Target: META domain-containing protein from Brachyspira pilosicoli.

Target sequence: MNITISIDKDKIYGKSSVNEYWADCKIENDKISISMINTTRKTADVEKRNAEGEYLSILQTAYSFNITDNTLTIYTTFRDEPLIYEEIKY

Starting nanobody, numbered sequentially along the chain: EVQLVESGGGLVQPGGSLTLSCAASGSISSFLAMAWYRQAPGKKRELVAGITSNGYIYYMDSVKGRFTISRDNAKNSVYLQMNSLRAEDTAVYYCAAKTKDNPRKKYWGQGTLVTVSS

Predicted starting complex, target first:
Amino acid sequence: MNITISIDKDKIYGKSSVNEYWADCKIENDKISISMINTTRKTADVEKRNAEGEYLSILQTAYSFNITDNTLTIYTTFRDEPLIYEEIKY
Amino acid sequence: EVQLVESGGGLVQPGGSLTLSCAASGSISSFLAMAWYRQAPGKKRELVAGITSNGYIYYMDSVKGRFTISRDNAKNSVYLQMNSLRAEDTAVYYCAAKTKDNPRKKYWGQGTLVTVSS
Repeated sequence: MNITISIDKDKIYGKSSVNEYWADCKIENDKISISMINTTRKTADVEKRNAEGEYLSILQTAYSFNITDNTLTIYTTFRDEPLIYEEIKY
Repeated sequence: EVQLVESGGGLVQPGGSLTLSCAASGSISSFLAMAWYRQAPGKKRELVAGITSNGYIYYMDSVKGRFTISRDNAKNSVYLQMNSLRAEDTAVYYCAAKTKDNPRKKYWGQGTLVTVSS
């Protein structure tokens, strides 16, 4: 499964599995607020759809992030374990 | 200084309904989110439903379509309407909250027991 995220000052976007997703966001220092996430509607089997939905539901509750070296860590409201992303080179 | 008090638990037959309430002390306007967790004997505590200050609502898969979380800012309360209850919903239900100024700290209520049995 290839889950990605790109964060600009006022937008996030990426791939959640077979679909692309995007939302407006507001960033202040290390805090982030993500508006309602939109997705494309490509066909996928039930397992991939469930995994995609779970990921996006967790991401929707992001409240803070940290960038150290090549690692992005996103803290989310209802889960103790944060989302961890490694920088994609080139 | 956040205190959370749950109420509304009890014994109910399968297919029945219960409404859980969680009253918060202090200013609910300072909350980032409120949520319901549950813990059955011998199981880990699990997130059932949550609502954020900007209105996002989460439900675990097994309760979708049966449970509804709602928030009443005037009463500093969050509710969990539980319909079509099943034996596997038997657990102690806990209210939890995070504040905007310290979102890494989670506040817990004391829990309210829900028993679904014939």

All structures and changes in binding given here are computed, not measured.

## Variant 1: Tyr56 to Phe

The binder's Tyr56, in CDR2, lies against target Ser57, Gln60 and Thr61. With Tyr56 to Phe, predicted binding holds steady. Phe56 meets the same helical residues, which suggests that the hydroxyl adds little. The starting design remains the current lead.

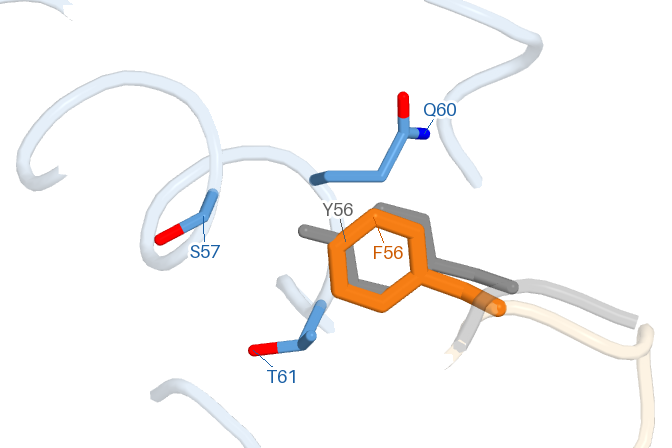
Tyr56 to Phe beside target Ser57, Gln60 and Thr61, with the old side chain gray, the new one orange and target residues blue. The close-ups each come from a single predicted structure, whose polar contacts are dashed; the description keeps to bonds found in a majority of the models.

## Variant 2: Leu32 to Phe, Gly50 to Ala, Tyr56 to Asn

Leu32 in CDR1 contacts target Tyr63. In CDR2, Gly50 grazes target Phe78 and Tyr56 covers the helix. Adding these mutations should make binding much weaker, and they are dropped.

The model cannot place this variant reliably. Crowding at position 50 or loss of the ring at 56 could be responsible, but neither is isolated.

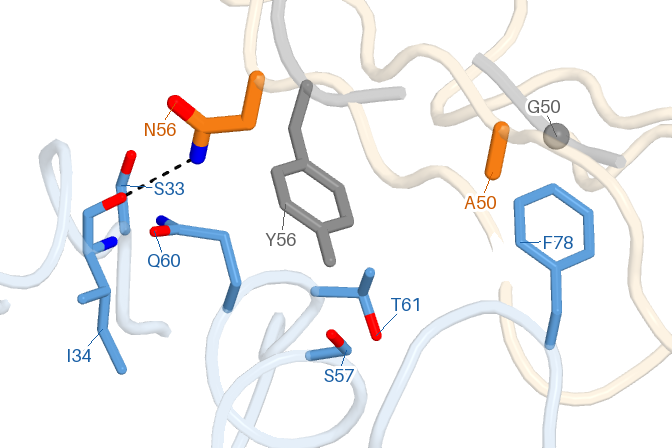
Tyr56 to Asn and Gly50 to Ala, near target Ser57, Gln60, Thr61 and Phe78.

## Variant 3: Asn54 to Arg

Asn54 in CDR2 has no consistent contact with the target. Predicted verdict on the Arg54 variant: an equivalent binder.

Arg54 hydrogen bonds to the backbone of target Ile34, but ordering a long, solvated side chain may cost as much as the bond returns. The mutation is not kept.

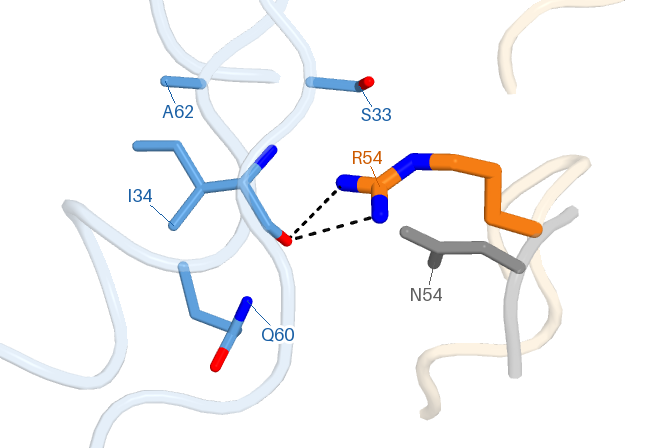
Asn54 to Arg, near target Ser33, Ile34, Gln60 and Ala62.

## Variant 4: Lys106 to Arg

Lys106 in CDR3 forms a salt bridge with target Asp80. Per the model, Lys106 to Arg boosts affinity substantially, and this becomes the current lead.

Arg106 keeps the salt bridge, hydrogen bonds to the backbone of target Thr77 and rests against target Phe78. Its flat guanidinium group, with several hydrogen bond donors, probably serves more partners than lysine's amine can. Elsewhere, the backbone of binder Pro103 gains a hydrogen bond to target Tyr63, while binder Lys98 loses its bond to Thr77.

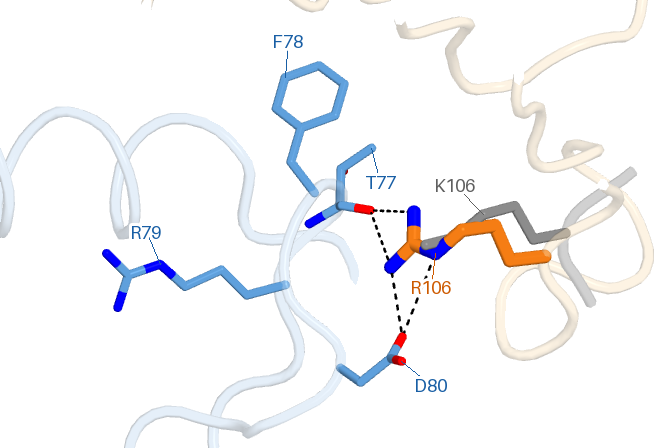
Lys106 to Arg, beside target Thr77, Phe78, Arg79 and Asp80.

## Variant 5: Tyr56 to Phe

In the current lead, Tyr56 touches target Gln60 and Thr61. With Phe here, computed binding is about the same, and the lead stands.

Phe56 also reaches target Ser57, while binder Tyr58 loses that contact and the Pro103 hydrogen bond disappears. The hydroxyl again looks dispensable.

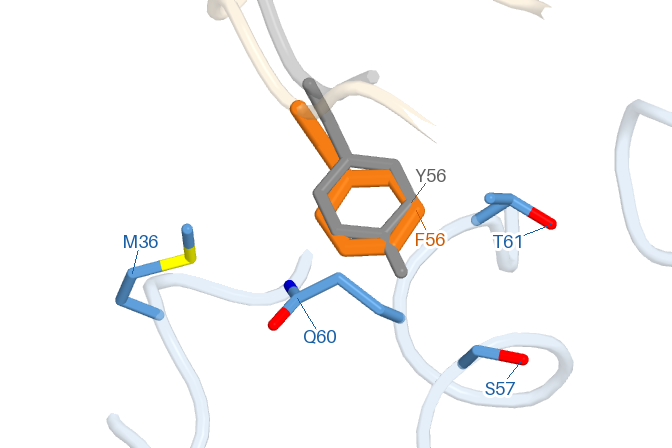
Tyr56 to Phe, near target Met36, Ser57, Gln60 and Thr61.

## Variant 6: Ser30 to Asn, Ala33 to Gly, Tyr56 to Phe

In CDR1, Ser30 has no regular partner and Ala33 touches target Phe78. Tyr56 meets target Gln60 and Thr61. Adding the three mutations should make binding tighter, and all enter the current lead.

Asn30 stays free, Gly33 only skims target Thr77 and Phe78, and Phe56 contacts Gln60. Binder Thr52 now reaches target Thr61, and binder Tyr58 hydrogen bonds to target Arg79. Removing the methyl at 33 may let its neighbors settle closer, though no single mutation can be credited.

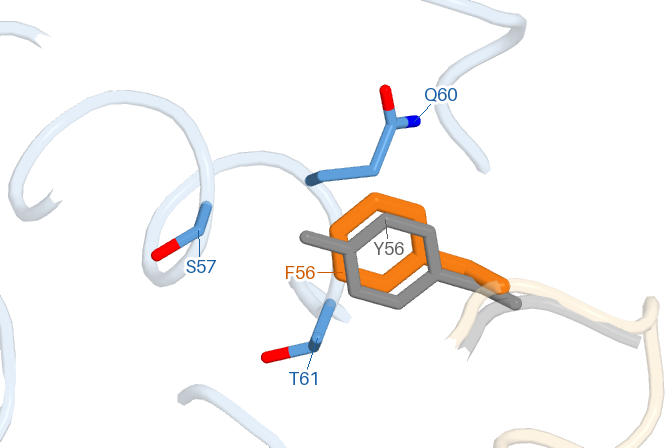
Tyr56 to Phe, beside target Ser57, Gln60 and Thr61.

## Variant 7: Gly50 to Met, Phe56 to Tyr, Arg106 to Asn

Gly50 borders target Phe78, Phe56 meets target Gln60, and Arg106 engages target Thr77, Phe78 and Asp80. Predicted verdict: a severely impaired binder, which is discarded.

No dependable complex emerges. Since Tyr and Phe have been interchangeable at 56, the likelier causes are bulk at 50 and the loss of arginine's charge and reach.

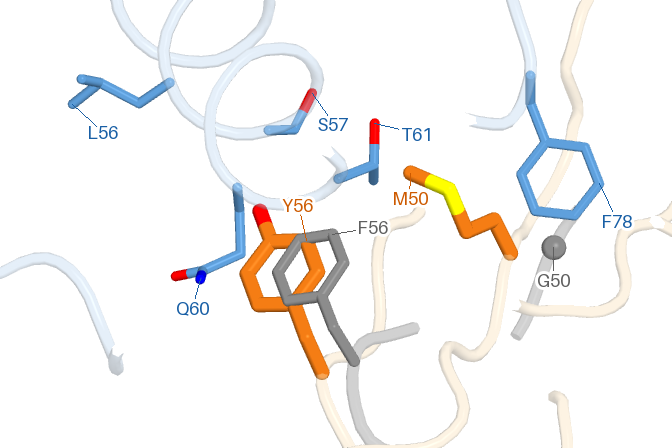
Phe56 to Tyr and Gly50 to Met, near target Ser57, Gln60, Thr61 and Phe78.

## Variant 8: Arg104 to Asn

Arg104 in CDR3 leans on target Tyr75. Per the model, Arg104 to Asn probably does not alter affinity.

Asn104 makes no lasting contact, and binder Lys98 moves from target Thr77 to Tyr63. The Tyr75 contact therefore seems to contribute little. The current lead keeps Arg104.

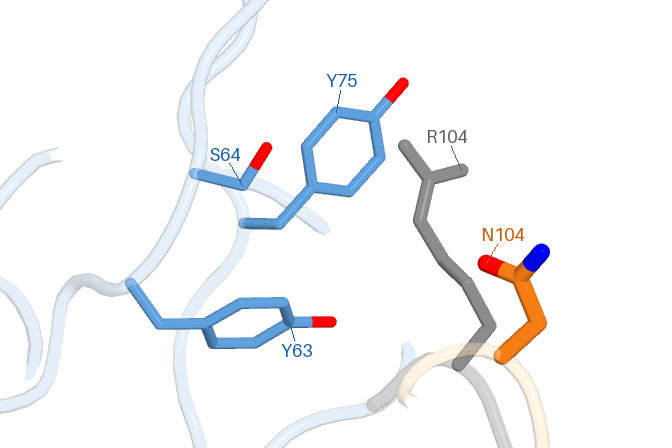
Arg104 to Asn, near target Tyr63, Ser64 and Tyr75.

## Variant 9: Leu32 to Trp, Ile51 to Leu

Leu32 contacts target Tyr63, and Ile51 in CDR2 hardly reaches target Phe78. With both mutations, predicted binding weakens sharply, so neither is kept.

The new residues have the same partners. Binder Thr52 gains contact with target Thr77, while binder Tyr58 loses its hydrogen bond to target Arg79. These small shifts do not readily explain so large a drop.

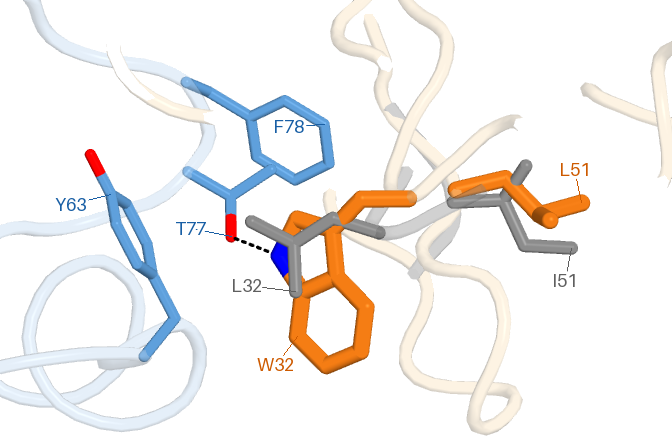
Leu32 to Trp and Ile51 to Leu, near target Tyr63, Thr77 and Phe78.

## Variant 10: Gly50 to Tyr, Tyr58 to Phe

Gly50 lies at the edge of target Phe78. Tyr58 in CDR2 touches that ring and hydrogen bonds to target Glu54 and Arg79. Adding this pair should make binding far weaker, and the lead is unchanged.

The binder shifts position. Tyr50 contacts target Ser57 and Phe78 and bonds to the backbone of Ser57 and Ile58. Phe58 touches target Glu54, Ile58 and Arg79 but has no hydroxyl for hydrogen bonding. Despite gains such as a salt bridge from binder Lys64 to Glu54, binder Leu32 loses target Tyr63 and binder Thr52 loses target Thr61 and Phe78. The ring at 50 plausibly pries the interface out of register.

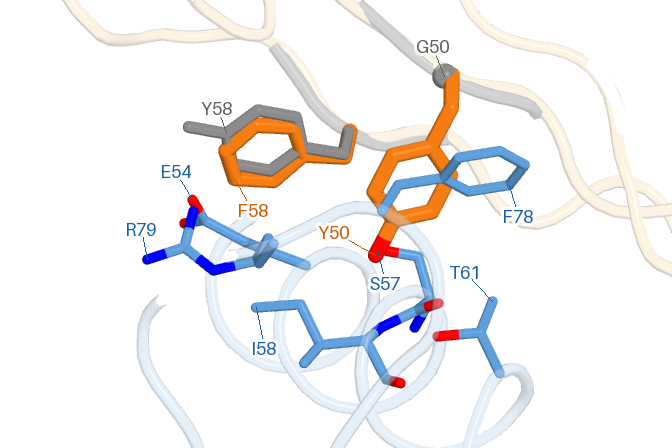
Tyr58 to Phe and Gly50 to Tyr near target Glu54, Ser57, Phe78 and Arg79, with the old binder laid onto the new pose.

## Variant 11: Thr52 to Ile, Ile57 to Lys

In CDR2, Thr52 touches target Thr61 and Phe78, while Ile57 has no stable contact. Predicted verdict: an improved binder, which becomes the current lead.

Ile52 retains both partners and adds target Thr77, whereas Lys57 stays off the target. Fuller hydrophobic packing at 52 is the likely reason, although the mutations are not tested separately.

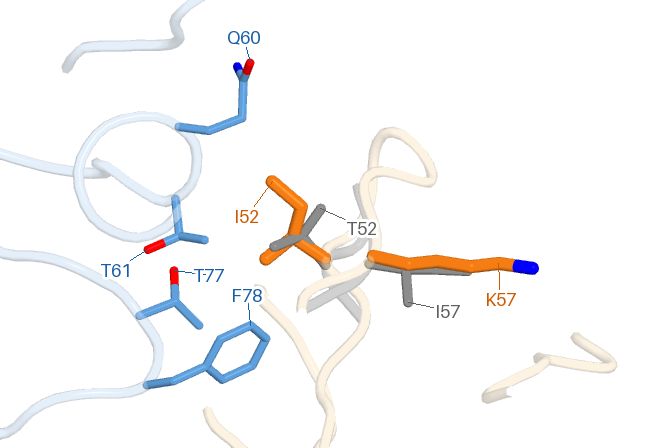
Thr52 to Ile and Ile57 to Lys, with target Gln60, Thr61, Thr77 and Phe78.

## Variant 12: Gly50 to Asn, Ile52 to Val

Gly50 brushes target Phe78, and Ile52 spans target Thr61, Thr77 and Phe78. Per the model, the pair greatly lowers affinity and is dropped.

The binding geometry is uncertain. Asn50 may bring a polar group into a tight nonpolar space, and the shorter Val52 may give up packing.

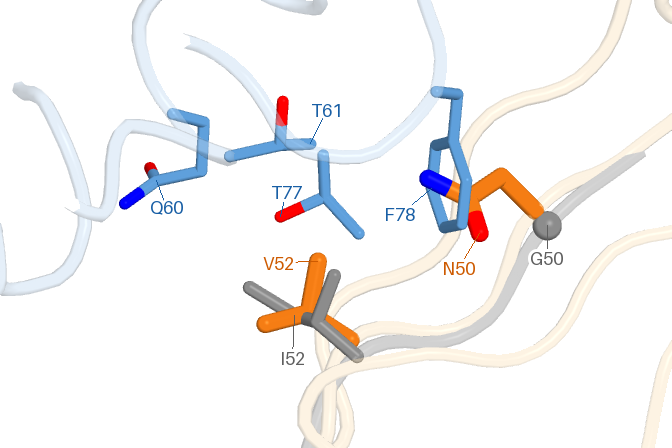
Ile52 to Val and Gly50 to Asn laid onto the earlier pose, near target Gln60, Thr61, Thr77 and Phe78.

## Variant 13: Ala35 to Val, Phe56 to Leu

Ala35 in CDR1 sits against target Phe78, and Phe56 covers target Ser57, Gln60 and Thr61. With these mutations, predicted binding weakens greatly, and the lead stands.

No trustworthy arrangement is found. Branched Val35 may crowd Phe78, or Leu56 may cover the helix less well than a ring.

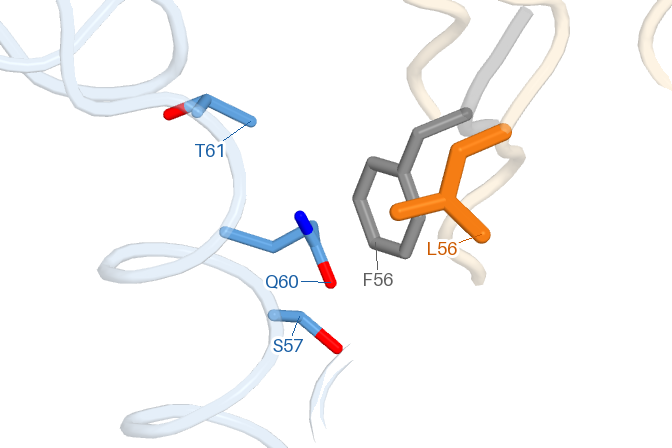
Phe56 to Leu, beside target Ser57, Gln60 and Thr61.

## Variant 14: Lys98 to Thr

Lys98 in CDR3 lies against target Thr77. Putting Thr here should make binding much weaker, so Lys98 stays.

Thr98 scarcely reaches Thr77, which binder Leu32 now touches. Binder Arg106 moves its hydrogen bond from the backbone of Thr77 to that of target Phe78, and binder Tyr58 loses target Glu54 and Phe78. Lysine's long chain may thus help position the wider interface.

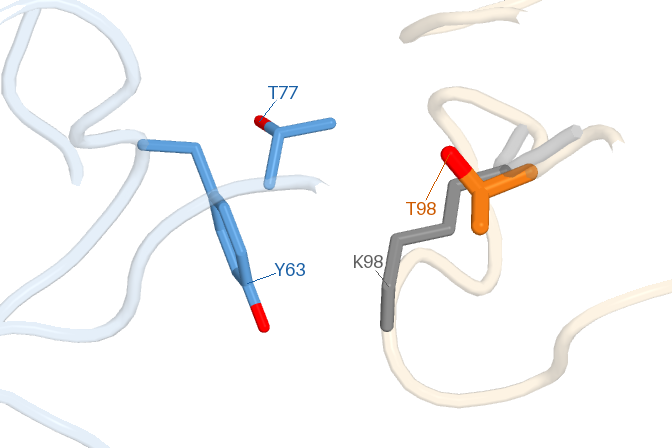
Lys98 to Thr, near target Tyr63 and Thr77.

## Variant 15: Met34 to Trp, Ile51 to Tyr

Met34 in CDR1 and Ile51 in CDR2 have only marginal contact with target Phe78. Predicted verdict: a strongly impaired binder, not carried forward.

Both contacts remain marginal. Binder Leu32 gains target Thr77, and binder Tyr58 loses its bond to target Glu54. These positions usually face a nanobody's core, so large rings may distort the fold beneath the interface.

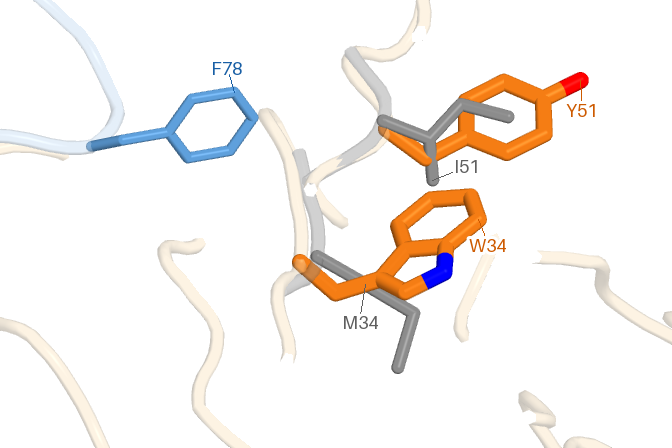
Met34 to Trp and Ile51 to Tyr, with target Phe78.

## Variant 16: Gly33 to Tyr, Pro103 to Tyr, Arg104 to Tyr

Gly33 skims target Thr77 and Phe78. In CDR3, Pro103 rests on target Tyr63, and Arg104 lightly touches target Tyr63 and Tyr75. Per the model, the three tyrosines lower affinity steeply, and none is kept.

The complex is too uncertain to assign contacts. Tyr33 may obstruct Phe78, and replacing proline may loosen CDR3.

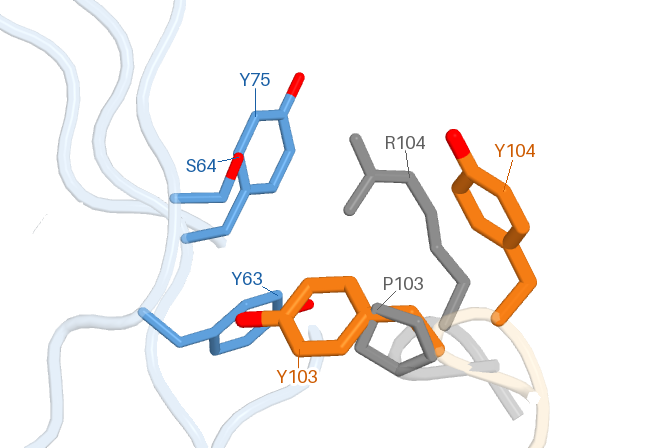
Pro103 to Tyr and Arg104 to Tyr laid onto the earlier pose, near target Tyr63, Ser64 and Tyr75.

## Final design

The best design is variant 11, with a confidently modelled interface and far better predicted binding than the start. It carries Ser30 to Asn, Ala33 to Gly, Thr52 to Ile, Tyr56 to Phe, Ile57 to Lys and Lys106 to Arg.

Final sequence: EVQLVESGGGLVQPGGSLTLSCAASGSISNFLGMAWYRQAPGKKRELVAGIISNGFKYYMDSVKGRFTISRDNAKNSVYLQMNSLRAEDTAVYYCAAKTKDNPRKRYWGQGTLVTVSS

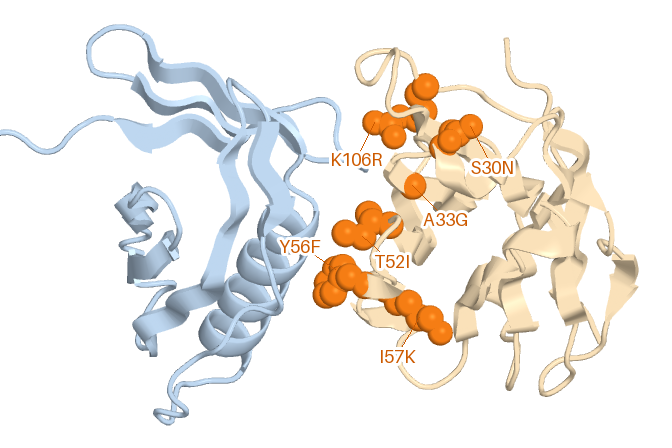
The final complex, with the target pale blue, the binder pale orange and side chains that differ from the start as orange spheres.

## What this target wants

The predictions favor a binder that encloses target Phe78 with Ala35, Ile52, Tyr58 and framework Leu47, while framework Tyr37 hydrogen bonds to its backbone. The clearest preferences are in CDR3: Arg over Lys at 106, engaging target Thr77, Phe78 and Asp80, and long Lys over Thr at 98, against Thr77.

Around this center, the favored binder has a Tyr58 hydroxyl for target Glu54 and Arg79, either Phe or Tyr at 56 over the helix, and nonpolar Leu32 and Pro103 against target Tyr63. Binder positions 54 and 104 tolerate the single mutations tried.

The predictions argue for keeping Gly50 and avoiding extra bulk at binder positions 32 to 35 or replacements for Ile51. Every variant with such a change is predicted to bind far worse, although each carries several mutations, so the individual causes remain inferred.